Biochemist: The target is RNA polymerase subunit sigma from Paenibacillus, or possibly one domain of it: MPNHIEQIVQEIQQGDIEQFRTVIQQFQRQIYVYCKCLLNDKDQAEDAVQEIFIKSYQDMNSYSPTVSFQAWLYKIAYNHCLNLNKKKARDRKFFHTLKELYRPSLQHQIDSPSELQYLLNPLTMEEKHILLLRAVEEYTYDEIAEVMDLKSATIRKKYERLRKKLKNEHHAQEGGYIHESAFHKSRG

The starting minibinder is: MSKKEKSMLKTLEFLLQALEETKKAGNEEDFKIQKKILFRLLERIQSKGIKVSDDFLDSLKKVE

The predicted pose of the binder on its target:
Amino acid sequence: MPNHIEQIVQEIQQGDIEQFRTVIQQFQRQIYVYCKCLLNDKDQAEDAVQEIFIKSYQDMNSYSPTVSFQAWLYKIAYNHCLNLNKKKARDRKFFHTLKELYRPSLQHQIDSPSELQYLLNPLTMEEKHILLLRAVEEYTYDEIAEVMDLKSATIRKKYERLRKKLKNEHHAQEGGYIHESAFHKSRG
Amino acid sequence: MSKKEKSMLKTLEFLLQALEETKKAGNEEDFKIQKKILFRLLERIQSKGIKVSDDFLDSLKKVE
């Protein structure tokens, strides 16, 4: 069923706006978890989810399937969270949130963030976005570059620096739960 | 009513429809999250002085 959301979105763009309920059903949890990770504030994350869907509904006719509707929606989410948090990003739970994005149904009960979570604290919102797209969604550098309006070489360099940051934090903490395999995906 | 405010009301309607489906599916964790998101938008709409239909409010009571 990987392409049915693209067909639903096309039908919405052609006038069947009531199908937007399906977009919300499919993505609300993922967007909530993403926002909670970026904002590290439950109430802000709840407010962000509503704004993101309001914005995506308003802008639905501007969507063009270069990568995927999911990537387009994450771009809206990223830009919104960036605007909310221009002063500073808070991100102690980013790694747990990535894990939740991959396992939305069966292992949702992560009781508390471990001290390992703050190993991700050095990551900017941009770096978290790249990490999500590259390691979690397995987009190529060219695809991420398209989504973020950057050059592919720039994305590659940013991602390699990000990986080094995470690897160095793991060595420094020694008791960490972060595994390099969680960040390494061979897609291009 | 502004374009943004119309979109807020429409999104509120879609959030309720999604919440109803989540309740039918029996996913209590998602239901709690989706309910919080819905009520925060509802509160924000009402704080702007925008009236929400009685039909919507009746439907919301039935979901709870």

Structural biologist: Every structure and effect here comes from comparing computed models, and none is measured.

Biochemist: In the first trial, would the binder variant p.Leu15Gln/p.Asp30Arg be preferred over the starting design?

Structural biologist: No, it is predicted to bind far worse. Binder Leu15 originally rests against target Ile24, and Asp30 forms a salt bridge with target Arg29. The mutations make a hydrophobic contact polar and put like charges together. Either could hurt, but the variant cannot be placed reliably, so its contacts are unknown.

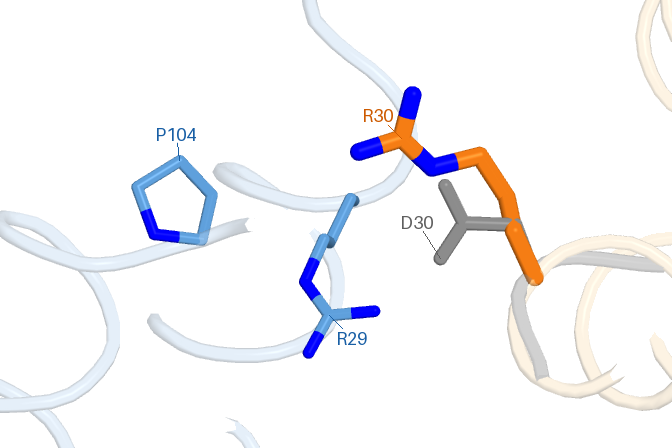
Binder p.Asp30Arg is laid onto the earlier pose with target Arg29 and Pro104, the old side chain gray, the new one orange and target residues blue. Here and below, any dashes link polar atoms that lie close in one sampled model; the text goes by what most predictions agree on, which may be fewer bonds.

Biochemist: Would you expect p.Glu5Asp/p.Asp30Asn to help this binder engage the target?

Structural biologist: No, it should hinder engagement. Binder position 5 has no stable target contact with either residue. Asn30 still touches target Arg29, with a hydrogen bond replacing the salt bridge. Losing that charge may cost something here, though an indirect effect of Asp5 remains possible.

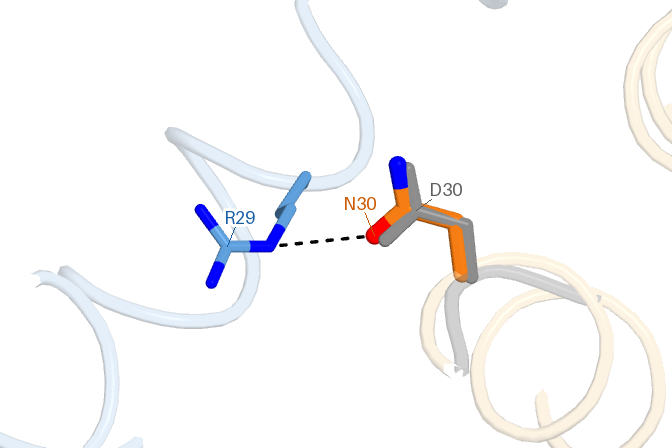
Binder p.Asp30Asn is shown with target Arg29.

Biochemist: What is the predicted outcome of p.Glu29Arg/p.Arg40Leu on complex formation?

Structural biologist: It is strongly disfavoured, and the model finds no dependable arrangement. In the starting design, binder Glu29 pairs with target Arg29, and binder Arg40 with the target's acidic Asp43, Glu46 and Asp47. Reversing one charge and removing the other plausibly spoils both pairings.

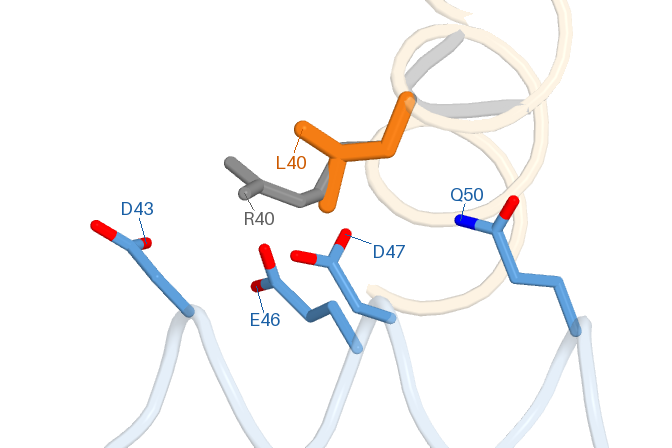
Binder p.Arg40Leu is overlaid on the earlier pose with target Asp43, Glu46, Asp47 and Gln50.

Biochemist: Would p.Ser7Leu/p.Asp30Gln be preferred over the running best, still the starting design?

Structural biologist: No, predicted binding is much poorer. Binder Ser7 touches target Gln58, and Leu7 reaches Tyr57 too, but Gln30 only grazes target Gln25 and Arg29, without a salt bridge. Despite gains elsewhere, binder Met8 leaves target Ile54, and binder Arg40 leaves target Asp43. Leucine may be too bulky here.

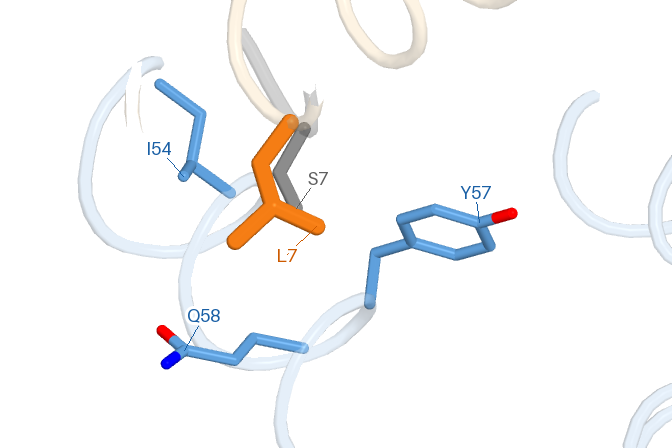
Binder p.Ser7Leu is shown with target Ile54, Tyr57 and Gln58.

Biochemist: Would you expect p.Asp30Ser/p.Ile33Val to help engagement?

Structural biologist: No, it should hinder it severely, and no trustworthy pose emerges. Both mutations shorten side chains on the binder's second helix. Serine cannot reproduce Asp30's salt bridge to target Arg29, and valine may fall short of target Tyr32, which Ile33 lies against.

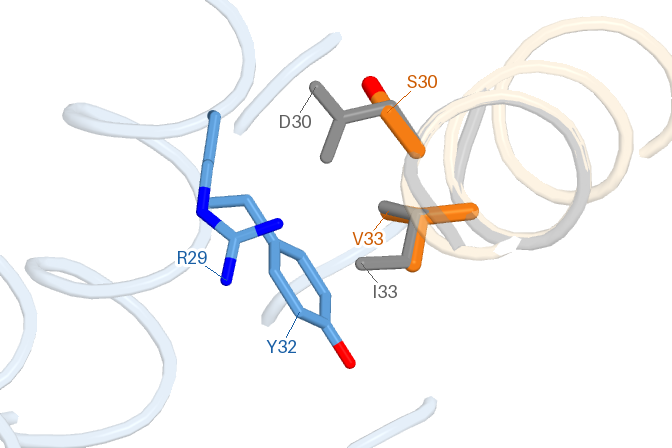
Binder p.Asp30Ser/p.Ile33Val is superimposed on the earlier pose with target Arg29 and Tyr32.

Biochemist: What do you predict for complex formation with p.Lys4Tyr/p.Ser7Ala?

Structural biologist: It is predicted to be favoured, so both mutations enter the running best. Binder Tyr4 exchanges lysine's salt bridge to target Glu51 for a hydrogen bond and keeps the contact with Ile54. Ala7 touches target Tyr57 as well as Gln58, and the backbone of binder Ile37 gains a hydrogen bond to target Gln50. A small, helix-friendly alanine may seat well here, though the credit could belong to either mutation.

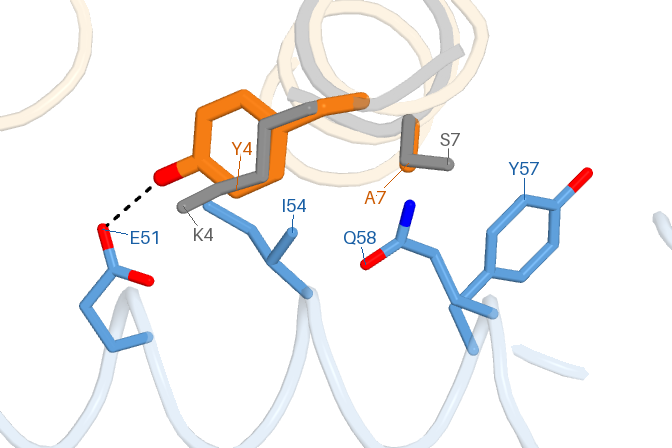
Binder p.Lys4Tyr/p.Ser7Ala is shown with target Glu51, Ile54, Tyr57 and Gln58.

Biochemist: Would p.Ala18Leu/p.Gln34His be preferred over this running best?

Structural biologist: No, the running best is predicted to bind far better. Its Ala18 sits against target Gln25, and its Gln34 against target Gln28. A larger leucine or a stiffer histidine might crowd this polar stretch, but the variant's placement is too uncertain to tell.

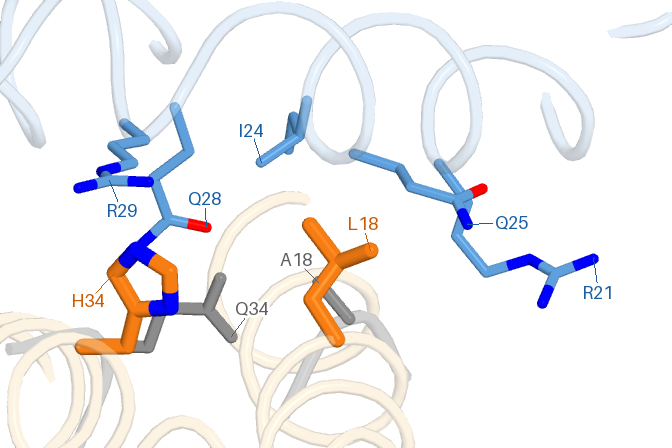
Binder p.Ala18Leu/p.Gln34His is shown with target Arg21, Ile24, Gln25, Gln28 and Arg29.

Biochemist: Should p.Arg40Tyr/p.Arg44Asn help engagement?

Structural biologist: No, I expect it to hinder engagement greatly. Binder Tyr40 touches target Glu46 but lacks arginine's salt bridges to Glu46 and Asp47. Asn44 hardly reaches target Gln50 and Glu51, where Arg44 makes a hydrogen bond and a salt bridge, respectively. The backbone bond from binder Ile37 also goes. This acidic surface seems to want long, positive side chains.

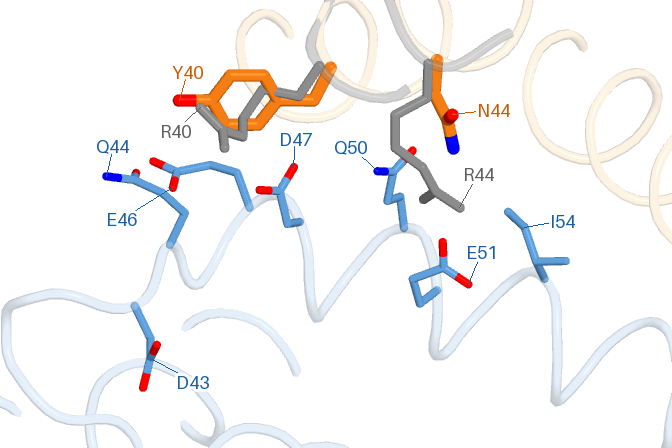
Binder p.Arg40Tyr/p.Arg44Asn is shown with target residues including Asp43, Glu46, Asp47, Gln50 and Glu51.

Biochemist: How would p.Glu29Tyr/p.Arg44Thr affect complex formation?

Structural biologist: The prediction is heavily against it, with no credible docking. Tyrosine removes the binder charge paired with target Arg29, while threonine lacks Arg44's charge and probably its reach toward target Gln50 and Glu51. I cannot separate the two effects.

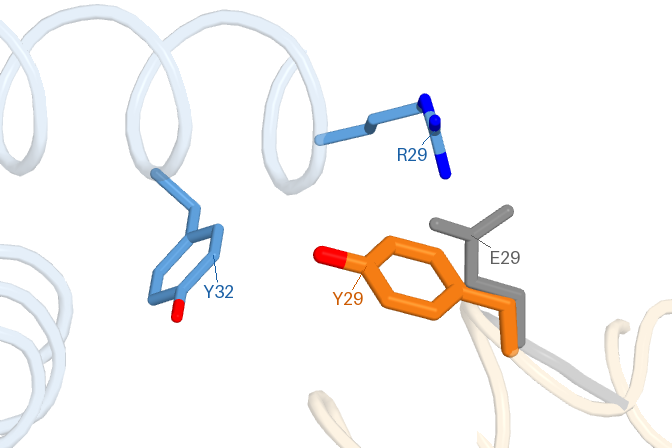
Binder p.Glu29Tyr is laid onto the earlier pose with target Arg29 and Tyr32.

Biochemist: Would p.Ala7Ser/p.Lys36Met be preferred over the running best?

Structural biologist: No, it is modelled as binding far worse, and the binder shifts position. Binder Ala7 contacts target Tyr57 and Gln58, and Lys36 contacts target Glu46, whereas neither replacement holds a lasting contact. Binder Ile37 also loses its backbone bond. This fits a preference for alanine at 7, but removing a positive charge near Glu46 could matter as much.

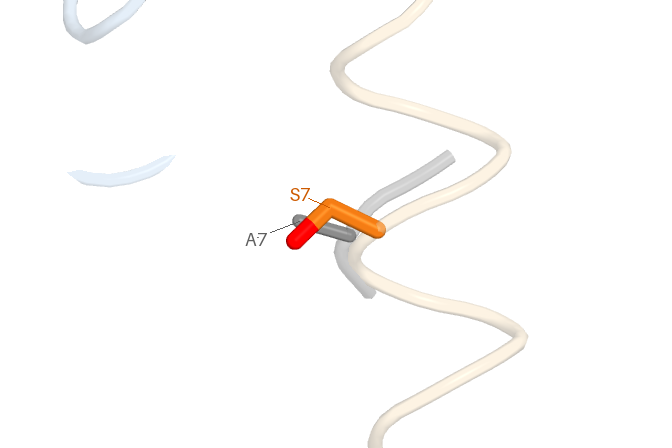
Binder p.Ala7Ser is shown with the old binder laid onto the new pose and no target residue close enough to draw.

Biochemist: Would you expect p.Asp30Gln/p.Arg40Lys to help engagement?

Structural biologist: No, predicted engagement is about the same, so the running best stays. Binder Gln30 touches target Arg29 without the salt bridge. Lys40 keeps arginine's salt bridges to target Glu46 and Asp47, adds one to Asp43 and hydrogen-bonds to that residue's backbone, while binder Met8 and Ile37 each lose an interaction. Positive charge at 40 appears to matter more than arginine itself, and Asp30 looks replaceable in this setting.

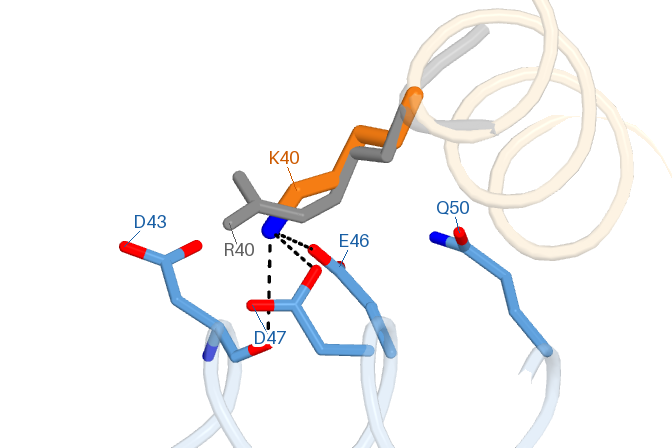
Binder p.Arg40Lys is shown with target Asp43, Glu46, Asp47 and Gln50.

Biochemist: What is the prediction for complex formation with p.Lys10Leu/p.Asp30Leu?

Structural biologist: It is strongly disfavoured. Binder Leu10 keeps target Tyr57 and adds Ile17, but gives up lysine's salt bridge to Glu18. Leu30 touches target Arg29 without pairing its charge. Binder Phe14 also leaves target Tyr57, and Arg40 loses its salt bridge to target Glu46. Hydrophobic contact seems a poor substitute here, and since glutamine at 30 can be tolerated, Lys10 is a reasonable suspect.

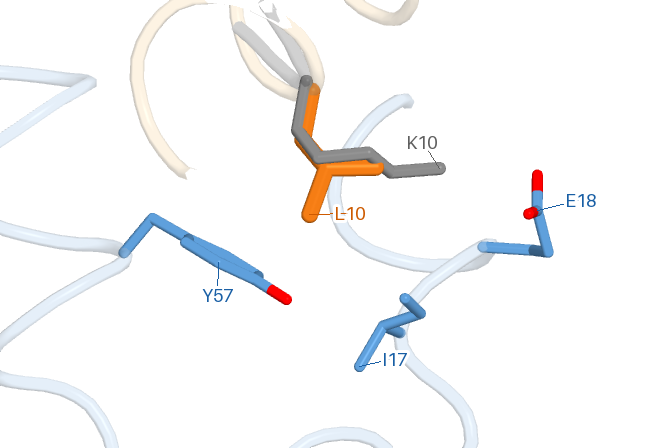
Binder p.Lys10Leu is shown with target Ile17, Glu18 and Tyr57.

Biochemist: Would p.Gln17Met/p.Leu41Asp be preferred over the running best?

Structural biologist: No, its predicted binding is much worse. Binder position 17 still touches target Arg21, position 41 still touches target Gln50, and new contacts appear elsewhere, so the contacts do not explain the result. Aspartate's poor fit to helices is one possibility.

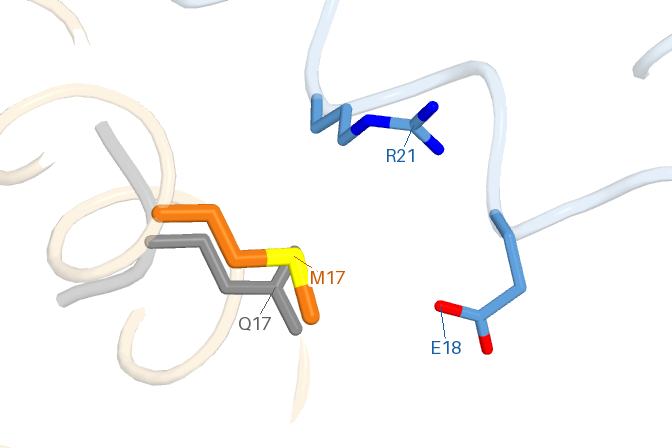
Binder p.Gln17Met is shown with target Glu18 and Arg21.

Biochemist: Should p.Leu15Thr/p.Leu41Glu help engagement?

Structural biologist: No, engagement seems essentially unaffected in the model, and neither mutation is kept. Binder Thr15 only brushes target Ile24, which leucine rests against, while Glu41 maintains the contact with target Gln50. Other contacts are both gained and lost. Negative charge at 41 can apparently be accommodated, perhaps because glutamate is longer and more helix-friendly than aspartate.

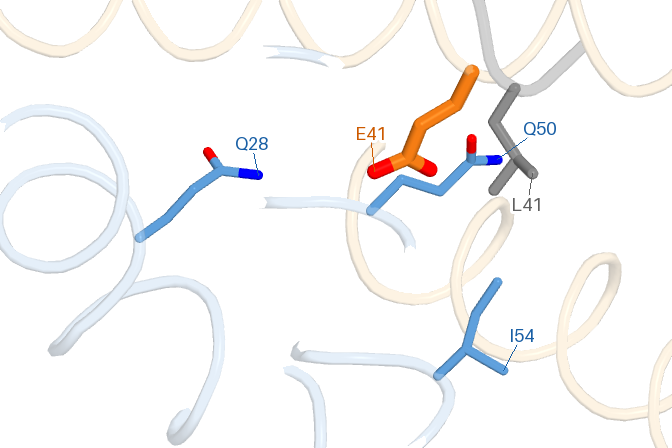
Binder p.Leu41Glu is shown with target Gln28, Gln50 and Ile54.

Biochemist: Predict the outcome of p.Lys3Asn/p.Thr11Ile on complex formation.

Structural biologist: It is predicted to be favoured, and both mutations join the running best. Binder position 3 just skims target Gln58 before and after. Thr11 contacts target Ile54, whereas Ile11 also reaches Phe20, Ile24, Phe53 and Tyr57. Replacing a hydroxyl with hydrocarbon suits that hydrophobic patch, so Ile11 is the likelier contributor, although it is not tested alone.

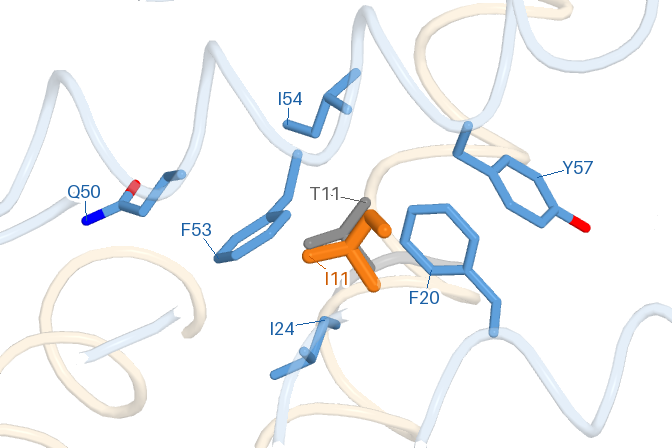
Binder p.Thr11Ile is shown with target Phe20, Ile24, Gln50, Phe53, Ile54 and Tyr57.

Biochemist: Would p.Leu15Met/p.Asp30Asn be preferred over this running best?

Structural biologist: No, neither is predicted to bind appreciably better, so the running best stands. Binder Leu15 now sits at the fringe of target Ile24 and Gln28, and Met15 settles against Ile24. Asn30 keeps touching target Arg29 but loses the salt bridge. A gain may offset a loss, or both may matter little.

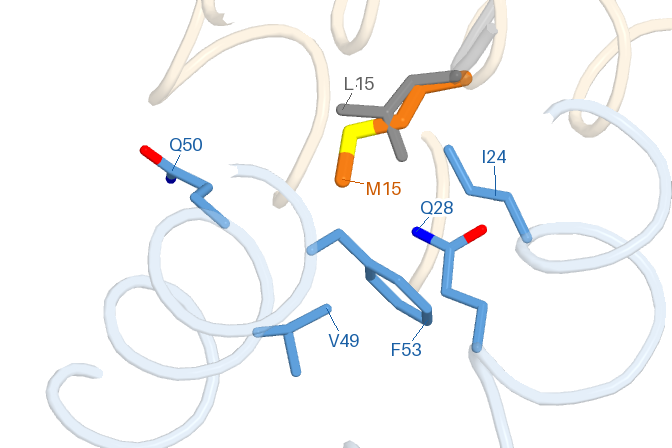
Binder p.Leu15Met is shown with target Ile24, Gln28, Val49, Gln50 and Phe53.

Biochemist: Would you expect p.Phe14Glu/p.Glu21Met to help engagement?

Structural biologist: No, it should hinder it badly. Binder Phe14 lies among target Glu18, Phe20, Arg21, Ile24 and Tyr57. Glu14 forms a salt bridge with Arg21, but abandons the hydrophobic residues and sits near the like charge of Glu18. Binder Met21 makes fuller contact with target Gln25 than glutamate does, which apparently cannot compensate for the missing ring.

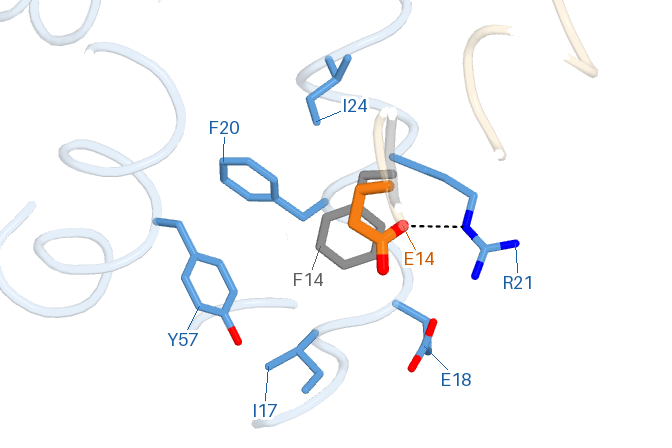
Binder p.Phe14Glu is shown with target Ile17, Glu18, Phe20, Arg21, Ile24 and Tyr57.

Biochemist: What do you predict for complex formation with p.Phe14Thr/p.Glu29Ala?

Structural biologist: It is strongly disfavoured in the model. Binder Thr14 retains target Phe20, Arg21 and Ile24 but misses Glu18 and Tyr57. Binder Glu29 is by now only marginally in touch with target Arg29, and Ala29 has no consistent contact. That points to position 14, where threonine probably leaves space unfilled.

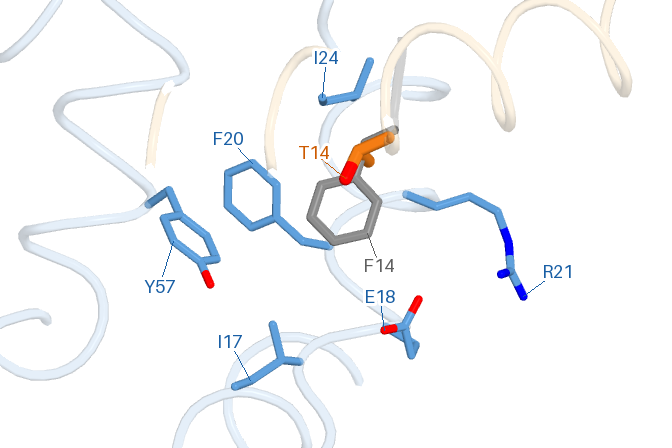
Binder p.Phe14Thr is shown with target Ile17, Glu18, Phe20, Arg21, Ile24 and Tyr57.

Biochemist: Which design is best overall?

Structural biologist: The one carrying p.Lys3Asn/p.Lys4Tyr/p.Ser7Ala/p.Thr11Ile, which has a confidently modelled interface and is predicted to bind better than the start: MSNYEKAMLKILEFLLQALEETKKAGNEEDFKIQKKILFRLLERIQSKGIKVSDDFLDSLKKVE

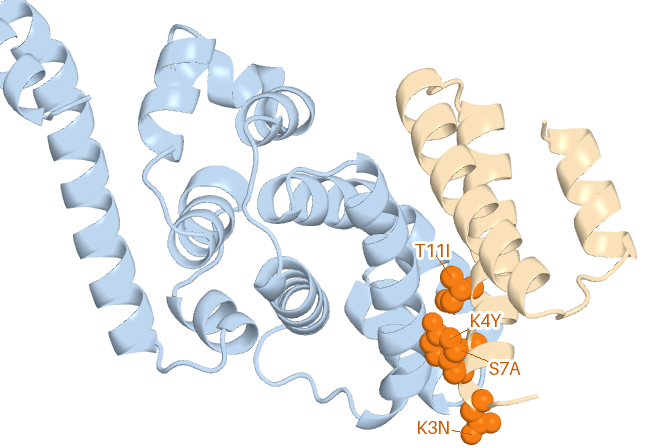
The whole final complex shows the target in pale blue and the binder in pale orange, with side chains that differ from the start as orange spheres.

Biochemist: What does this target want from a binder?

Structural biologist: On the binder's first helix, the predictions favour hydrophobic Ile11 and aromatic Phe14 against the target patch around Phe20, Ile24 and Tyr57. Around them, they favour small Ala7, Tyr4 beside target Glu51 and Ile54, and positive Lys10 facing target Glu18.

On the second helix, they favour long, positive side chains at 40 and 44, facing target Asp43, Glu46, Asp47 and Glu51, with lysine acceptable at 40. Binder Ile33 and Ile37 supply hydrophobic contact with target Tyr32 and Val49, respectively. Aspartate at 30 complements target Arg29, though an amide is sometimes tolerated, and positions 15 and 41 allow some variety.

The predictions argue against small or acidic residues at 14, removing positive charge at 10, 36, 40 or 44, placing arginine opposite target Arg29, and leucine at 7 or 18. Because the mutations come in pairs, each of these single-position preferences remains an inference.